# Designing an antibody Fv against the albicidin resistance protein

Target, the bacterial albicidin resistance protein: MFEKYYTPEQRAQLAKRAEALGEERIREVEAEWPRLMEAVRAEMEKGTDPSAPRVQALARRWEALVEEFTGSDPGIEASLRRMYEQETTVHGINTASVRAMGEYIERALVADREEK

Starting Fv: VH: DVQLQESGPSLVKPSQTLSLTCSVTGDPIRNYGWSWIRKFPGNRLEYMGYVSRFVGNSYNPSLKSRISITRDTSKNQYYLDLNSVTTEDTATYYCANLNLGYWGQGTLVTVSA VL: DIVLTQSPATLSVTPGNSVSLSCRASQSILSALHWYQQKSHESPRLLIKYASKLISGIPSRFSGSGSGTDFTLSINSVETEDFGMYFCQQSRKSPYTFGGGTKLEIK

Structure prediction before any mutation:
Amino acid sequence: MFEKYYTPEQRAQLAKRAEALGEERIREVEAEWPRLMEAVRAEMEKGTDPSAPRVQALARRWEALVEEFTGSDPGIEASLRRMYEQETTVHGINTASVRAMGEYIERALVADREEK
Amino acid sequence: DVQLQESGPSLVKPSQTLSLTCSVTGDPIRNYGWSWIRKFPGNRLEYMGYVSRFVGNSYNPSLKSRISITRDTSKNQYYLDLNSVTTEDTATYYCANLNLGYWGQGTLVTVSA
Amino acid sequence: DIVLTQSPATLSVTPGNSVSLSCRASQSILSALHWYQQKSHESPRLLIKYASKLISGIPSRFSGSGSGTDFTLSINSVETEDFGMYFCQQSRKSPYTFGGGTKLEIK
């Protein structure tokens, strides 16, 4: 899957970043993603206003995890987005569900900026 | 302030691809998700689709696979391509950030032989 | 798709009077309902988000209420600048959809 969406140069960048983070941090991130997604799904199902403090906290965490992966590299950001657009499942999760969560999170991040 | 402006042709022939550009100023587009909306004669609004900040695009199923929305973060622009147009695609096209409530001025595109 | 039905289609009012505009959803959208104003030759302008949250810079004579399937936009003491089209929009489920609009016009 990574070879389909990421160039050899991008994969080398990601491998170097992973090495710098270390195995312990990688395991923490791998465990955090499923919990974060379930928390977001629960708030969406309740219809919680994205401006609620607890949704904004989830959104900031989502943003931070994505930024940690991509390093704010525009090419890696594009590759990540393309993977979720084109695959039906990533990491065992339906990509349509992840896109819906992402839209909800984006609303929360916008609401956070407006309050400040 | 974030500002949006549509640009592109005002007249497109049936069966061609309608291509529009949204130029965004005031903030990098990578910080937000962005939409295309159109308004038909008779004041009906249709959500066309969305280019996500994080996780790929979402399109209105009514447009099937005719629609593509892309972005270029280095130019701070995002784009609409709608292929195989018919006269029923005549509308005013808006780029927008629905979450912020910011819209471009709109551009009328007429599809006519 | 979630259908939003706005009523009435046209509402004629004398400035100074108050009005209410209705938006009804074909299924529950909880509070994910937003109100826009669009005047002739202008872009839509967001007034209310999430049923009742007034957008900064919008006059306080505008207010929104409702949840589930029934929503109302109220304008206390209509001013001449308020005439135009009003649309509701839902963000509960993709594809997002708009209501057919209510035209607010001078009586």
């Amino acid at each position: 899957m990574f070879e389909k969406y990421y160039t050899p140069e991008q994969r080398a960048q990601l491998a170097k970043r992973a090495e710098a983070l270390g195995e312990e941090r990688i395991r923490e991130v791998e465990a955090e993603w499923p919990r974060l997604m379930e928390a977001v799904r629960a708030e969406m199902e309740k219809g919680t206003d994205p401006s609620a403090p607890r949704v904004q906290a989830l959104a900031r965490r989502w943003e931070a995890l994505v930024e940690e992966f991509t390093g704010s590299d525009p090419g890696i950001e594009a590759s990540l987005r393309r993977m979720y657009e084109q695959e039906t499942t990533v990491h065992g999760i339906n990509t349509a569900s992840v896109r819906a969560m992402g839209e909800y999170i984006e609303r929360a991040l916008v609401a956070d900026r407006e309050e400040k | 302030d974030v500002q949006l402006q549509e640009s592109g042709p005002s007249l497109v022939k049936p069966s061609q691809t309608l291509s529009l550009t949204c130029s965004v100023t005031g903030d990098p587009i990578r910080n937000y998700g962005w939409s295309w909306i159109r308004k038909f004669p008779g004041n009906r609004l249709e959500y066309m689709g969305y280019v996500s900040r994080f996780v790929g695009n979402s399109y209105n199923p009514s447009l099937k696979s005719r629609i593509s929305i892309t972005r270029d973060t280095s130019k701070n622009q995002y784009y609409l391509d709608l292929n195989s147009v018919t006269t029923e695609d005549t509308a005013t096209y808006y780029c927008a950030n629905l979450n912020l409530g910011y819209w471009g001025q709109g551009t009328l595109v007429t599809v006519s032989a | 798709d979630i259908v939003l039905t706005q009523s009435p289609a046209t509402l004629s009012v004398t400035p100074g009077n108050s009005v209410s505009l209705s938006c009804r959803a074909s299924q529950s959208i909880l509070s994910a309902l937003h109100w826009y104003q669009q005047k002739s030759h202008e872009s839509p302008r967001l007034l209310i988000k999430y049923a009742s949250k007034l957008i900064s810079g919008i006059p306080s004579r505008f207010s929104g209420s409702g949840s589930g399937t029934d929503f109302t936009l109220s304008i206390n003491s209509v001013e001449t600048e308020d005439f135009g089209m009003y649309f509701c929009q839902q963000s509960r489920k993709s594809p997002y959809t708009f209501g057919g609009g209510t035209k607010l016009e001078i009586k």

Every structure and binding effect here is a computer prediction, not a measurement.

## The heavy-chain loops and CDR-L1

The first trial puts leucine in place of H:Asn57 and tyrosine in place of L:Leu30. (H: and L: mark the binder's heavy and light chains, each numbered sequentially; target residues have no prefix.) In CDR-H2, H:Asn57 hydrogen-bonds to Arg81 and rests against Glu85, while L:Leu30 in CDR-L1 meets Gly47. The predicted effect on binding is strongly unfavorable, so the starting design remains the incumbent, the best so far. No reliable pose emerges. Leucine cannot make asparagine's side-chain hydrogen bonds and tyrosine needs more room, so either could be responsible.

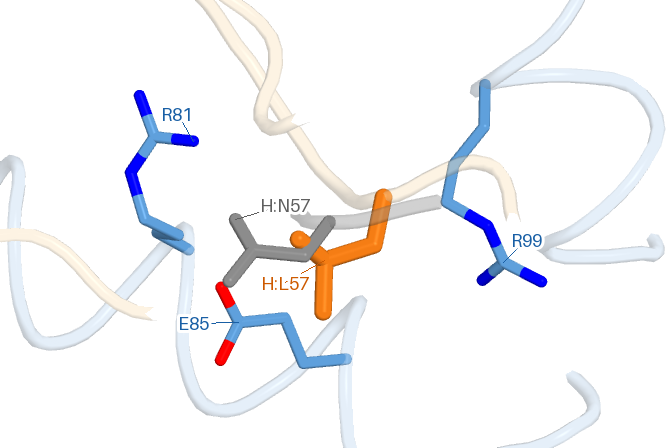
Leucine in place of H:Asn57 near Arg81, Glu85 and Arg99, with the old side chain gray, the new one orange and target residues blue. The close-ups each come from a single predicted structure, whose polar contacts are dashed; the text goes by what most predictions agree on, which may be fewer bonds.

Next come aspartate in place of H:Tyr32 and tyrosine in place of H:Phe54. The CDR-H1 tyrosine contacts Val110 and hydrogen-bonds to Arg113; the CDR-H2 phenylalanine nestles among Trp62, Glu63, Val66, Glu106 and Leu109. With both swaps, the binder is predicted to fall far short of the incumbent. Its placement is uncertain, but plausible costs are the loss of a ring against Val110 and a hydroxyl pushed into a partly hydrophobic pocket.

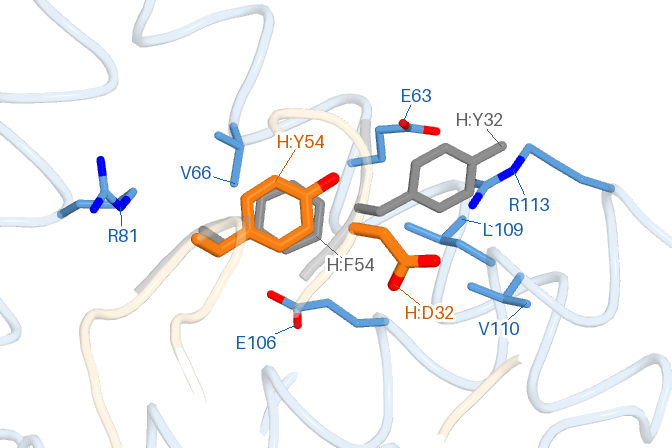
Aspartate in place of H:Tyr32 and tyrosine in place of H:Phe54, with Val66, Leu109, Val110 and Arg113.

Isoleucine in place of H:Arg53 is tried alone. This CDR-H2 arginine forms a salt bridge with Glu63 and a backbone hydrogen bond to Glu106, though it lies near the like-charged Arg113. The swap strongly disfavors modelled binding and leaves no dependable pose. Losing the salt bridge probably costs more than any relief from repulsion repays.

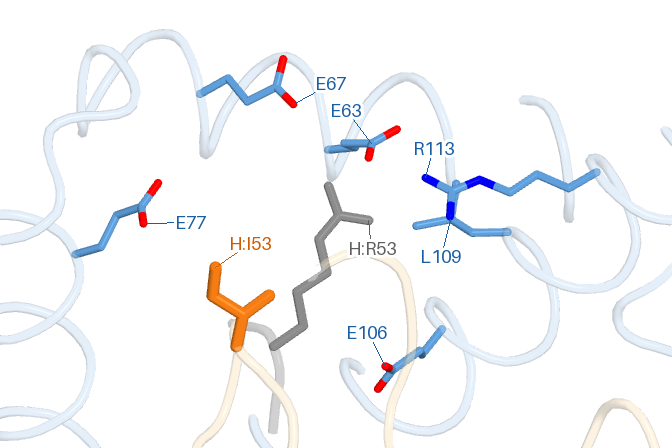
Isoleucine in place of H:Arg53, with Glu63, Glu106 and Arg113.

## CDR-L3, CDR-H3 and nearby positions

In CDR-L3, threonine goes in place of L:Ser91, which only grazes Arg107, and serine in place of L:Lys93, which has no lasting target contact. Set against the incumbent, this variant has superior predicted binding, and both swaps are carried forward. Neither new residue gains a contact. Instead, the H:Gly33 backbone bonds to Glu106, H:Val55 meets Tyr84, and a backbone bond from H:Gly56 to Arg81 replaces those Arg81 had with H:Ser52 and H:Asn57. The benefit may be an indirect shift in how the Fv sits.

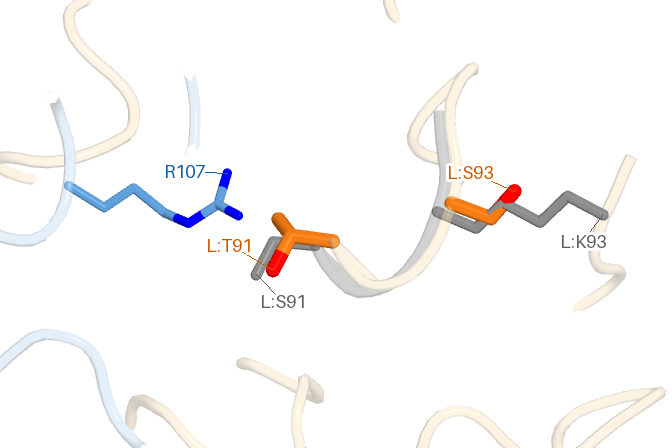
Threonine in place of L:Ser91 and serine in place of L:Lys93, with Arg107.

The next trial pairs leucine in place of H:Arg53, the partner of Glu63, with arginine in place of H:Leu100, which lies against Val110 and Glu114 from CDR-H3. The computed effect is heavily unfavorable. There is no trustworthy pose to inspect, but removing the charge at H:53 could again suffice, so little can be concluded about H:100.

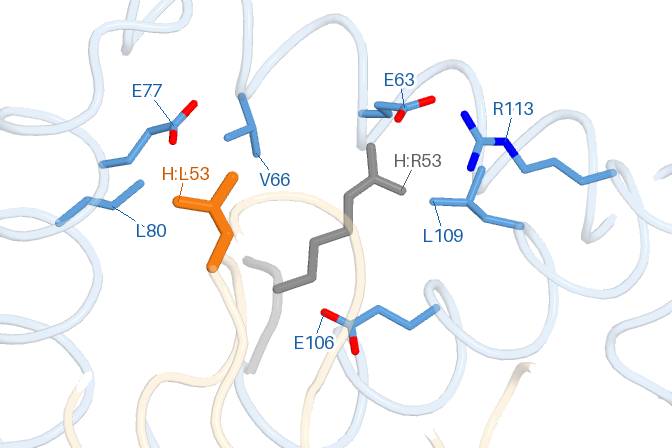
Leucine in place of H:Arg53, with Glu63, Glu106 and Arg113.

Tyrosine in place of H:Trp34 changes a CDR-H1 residue with no persistent target contact. With it, the binder is predicted to outbind the incumbent, and the swap is kept. The tyrosine makes no steady contact either. L:Tyr96 gains packing against Glu103, while the recent H:Gly33 bond and the H:Val55 contact with Tyr84 disappear. These changes do not clearly explain the gain.

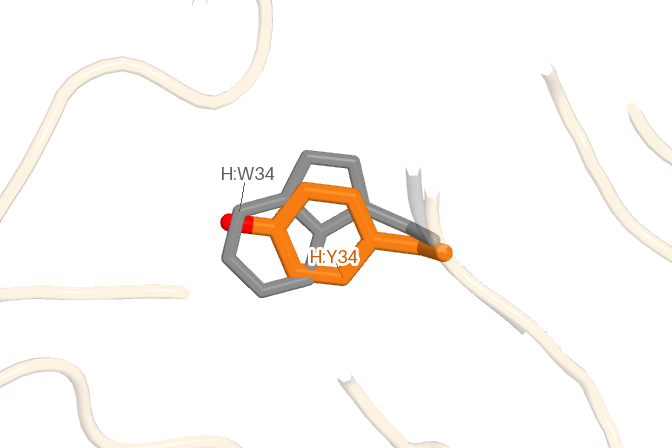
Tyrosine in place of H:Trp34, with no target residue near enough to draw.

## Around Glu103 and the Gly47 loop

Phenylalanine now goes in place of both H:Ser58 in CDR-H2 and L:Tyr96 in CDR-L3, each of which hydrogen-bonds to Glu103. The pair disfavors predicted binding. Both new rings touch Glu103, but neither has a hydroxyl to offer. Surrounding a carboxylate with nonpolar groups while removing its donors is the likely penalty.

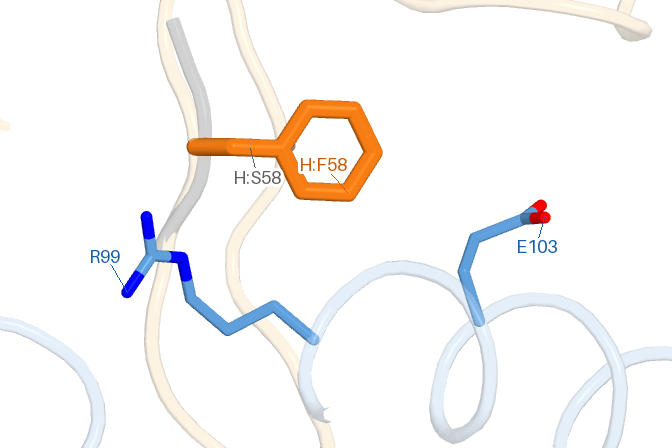
Phenylalanine in place of H:Ser58, with Arg99 and Glu103.

Asparagine in place of L:Ala32 enlarges a CDR-L1 residue that makes no regular contact with the target. Compared with the incumbent, its modelled binding is inferior. The asparagine merely brushes Gly47. An amide lacking a partner might be costly, but the contacts give no clear answer.

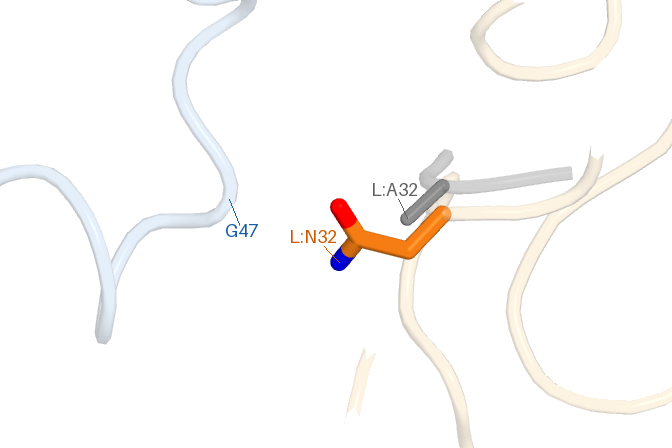
Asparagine in place of L:Ala32, beside Gly47.

## Around Glu63 and Glu106

Tryptophan in place of H:Phe54 comes with phenylalanine in place of L:Tyr96, altering the ring beside Trp62 and Leu109 and a donor to Glu103. The predicted effect is unfavorable. Tryptophan keeps the same neighbors but loses the backbone hydrogen bond to Glu106, and H:Tyr50 stops packing against that glutamate. The light-chain bond to Glu103 also goes. Either swap, or both, could account for the decline.

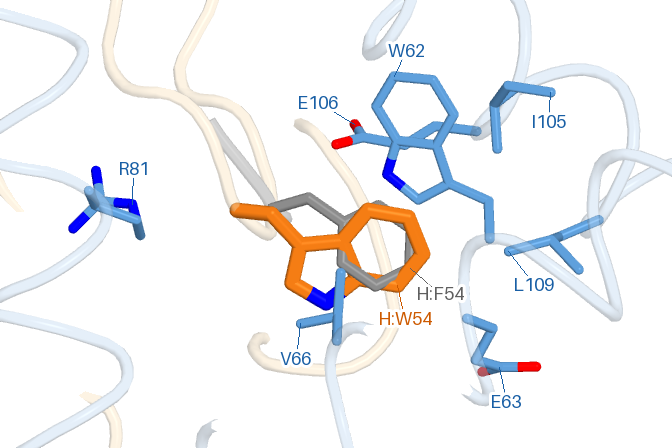
Tryptophan in place of H:Phe54, among Trp62, Glu63, Val66, Glu106 and Leu109.

Histidine in place of H:Phe54 is then combined with valine in place of H:Gly56. The former occupies the same pocket, and the glycine lightly touches Arg81, Glu85 and Arg99. With these swaps, the binder is expected to underperform the incumbent by a wide margin, and it finds no convincing pose. Histidine may be too polar for the pocket, or branched valine may distort the loop.

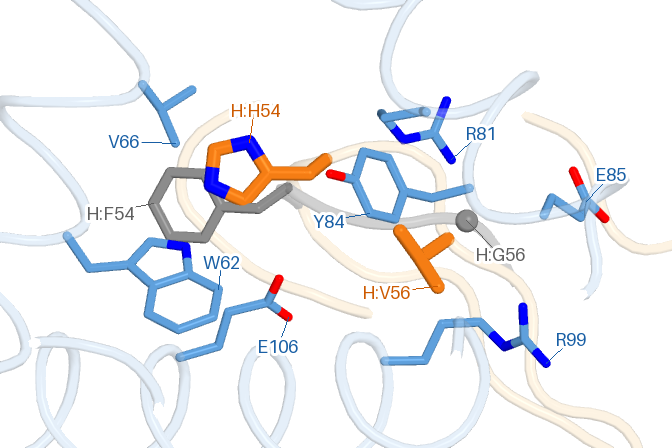
Histidine in place of H:Phe54 and valine in place of H:Gly56, overlaid on the earlier design's pose with Trp62, Val66, Arg81 and Glu85.

The following trial puts lysine in place of H:Arg30, which forms a salt bridge from CDR-H1 to Glu77, and tryptophan in place of H:Tyr50, which contacts Glu103 and hydrogen-bonds to Glu106 from CDR-H2. Together they sharply disfavor computed binding. Lysine fails to hold Glu77, and tryptophan keeps the packing without the hydrogen bond. A regained H:Gly33 backbone bond to Glu106 evidently does not compensate. Reach and donor geometry seem to matter even when charge and aromaticity are conserved.

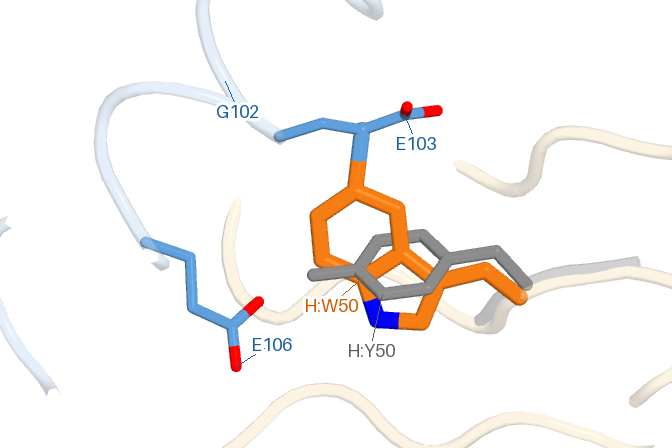
Tryptophan in place of H:Tyr50, with Gly102, Glu103 and Glu106.

Histidine in place of H:Arg53 revisits the residue paired with Glu63. Against the incumbent, predicted binding is far inferior. Histidine makes backbone hydrogen bonds to Arg81 and Glu106 but no salt bridge. Elsewhere, H:Arg30 loses its bridge to Glu77, H:Asn57 its packing against Glu85 and H:Ser58 its bond to Glu103. A shorter, mostly neutral side chain probably cannot anchor the loop as arginine does.

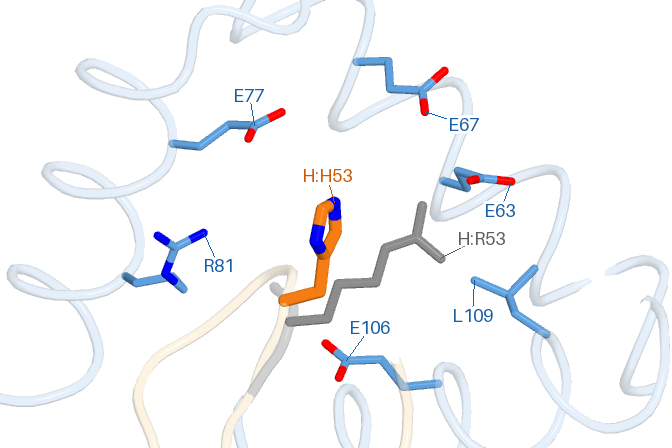
Histidine in place of H:Arg53, with Glu63, Glu77, Arg81 and Glu106.

Glycine in place of H:Arg53 is tried with arginine in place of L:Thr91, changing Glu63's partner and a residue that skims Arg107. The modelled effect is severely unfavorable, with no settled pose. Glycine cannot form the salt bridge, consistent with the other H:53 swaps, and the new arginine might also repel Arg107.

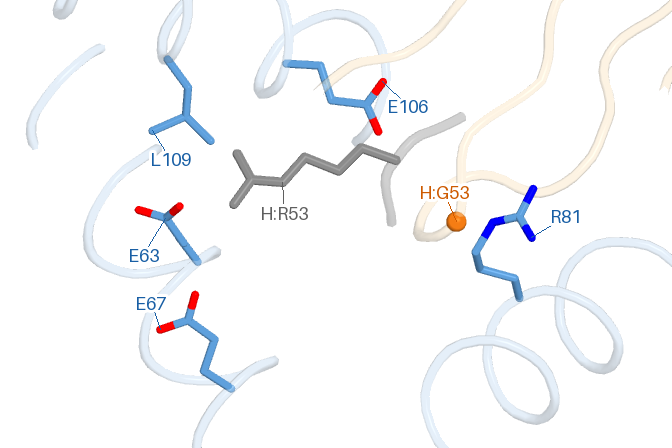
Glycine in place of H:Arg53, overlaid on the earlier design's pose with Glu63, Arg81 and Glu106.

Asparagine in place of H:Gly33 adds a side chain where CDR-H1 only just reaches Glu106. With it, the binder is predicted to trail the incumbent badly. The asparagine presses against Glu106 and bonds to it through the backbone, and H:Asn99 gains a bond there too. However, H:Tyr50 and H:Ser52 lose their hold on that glutamate. The added bulk probably disrupts a better arrangement, so new contacts need not mean progress.

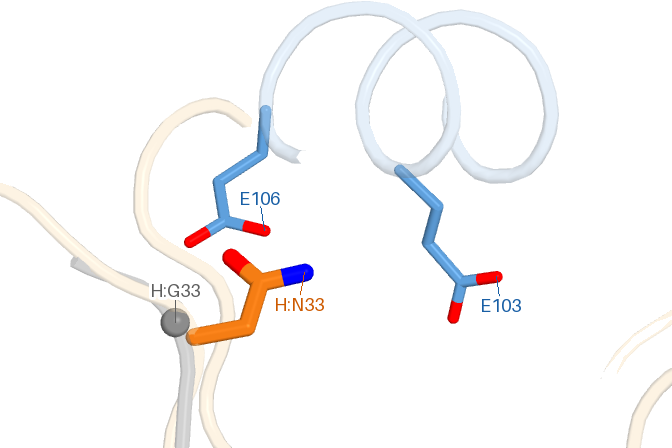
Asparagine in place of H:Gly33, with Glu103 and Glu106.

## CDR-H3 and CDR-L2

Arginine goes in place of H:Gly101 in CDR-H3, and leucine in place of L:Ile55 in CDR-L2. Neither old residue touches the target consistently. The pair strongly favors predicted binding and joins the incumbent. H:Arg101 lies against Glu114, while L:Leu55 makes no stable contact. New packing joins H:Asp27 to Arg113, H:Tyr32 to Leu109 and H:Arg53 to Glu63, although Glu106 loses its contacts with H:Tyr50 and its packing with H:Arg53. A positive side chain beside Glu114 plausibly helps, but no salt bridge is seen there and neither swap is tested alone.

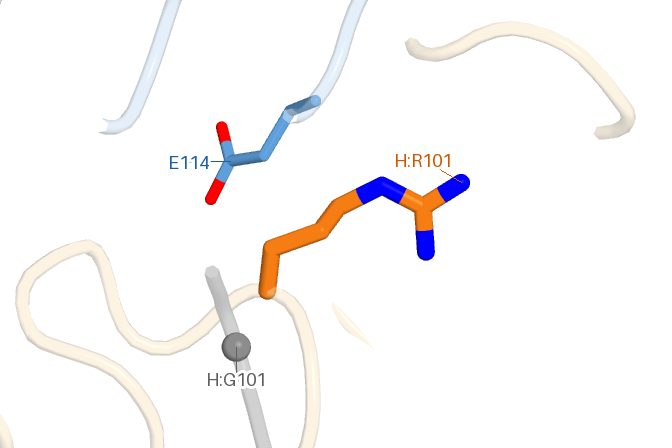
Arginine in place of H:Gly101, beside Glu114.

## The interface as a whole

The overall best design carries H:Tyr34, H:Arg101, L:Leu55, L:Thr91 and L:Ser93. It has a confidently modelled interface and is predicted to bind far better than the start.

Final Fv: VH: DVQLQESGPSLVKPSQTLSLTCSVTGDPIRNYGYSWIRKFPGNRLEYMGYVSRFVGNSYNPSLKSRISITRDTSKNQYYLDLNSVTTEDTATYYCANLNLRYWGQGTLVTVSA VL: DIVLTQSPATLSVTPGNSVSLSCRASQSILSALHWYQQKSHESPRLLIKYASKLLSGIPSRFSGSGSGTDFTLSINSVETEDFGMYFCQQTRSSPYTFGGGTKLEIK

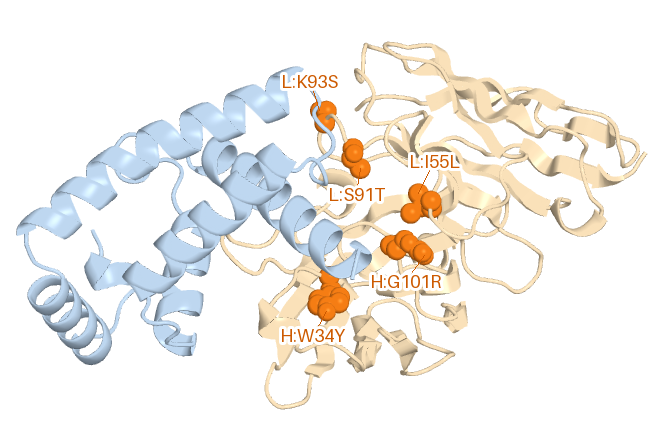
The whole final complex, with the target pale blue, the binder pale orange and side chains that differ from the start as orange spheres.

The predictions most clearly favor arginine at H:53, paired with Glu63. They also favor phenylalanine at H:54 against Trp62, Val66 and Leu109, although each replacement there comes with a second swap. The target's glutamates appear to want well-placed polar partners: H:Arg30 for Glu77, H:Ser52 for Glu106 and the L:Tyr96 hydroxyl for Glu103. Around these, the final model has the H:Tyr32 ring covering Leu109, Val110 and Arg113, H:Arg101 beside Glu114, and L:Lys49 and L:Lys53 pairing with Asp49.

The predictions argue against removing the charge at H:53, enlarging H:Gly33 or L:Ala32, and stripping donors from Glu103. They favor keeping the established contacts and varying nearby positions that scarcely touch the target, which is where every modelled gain begins.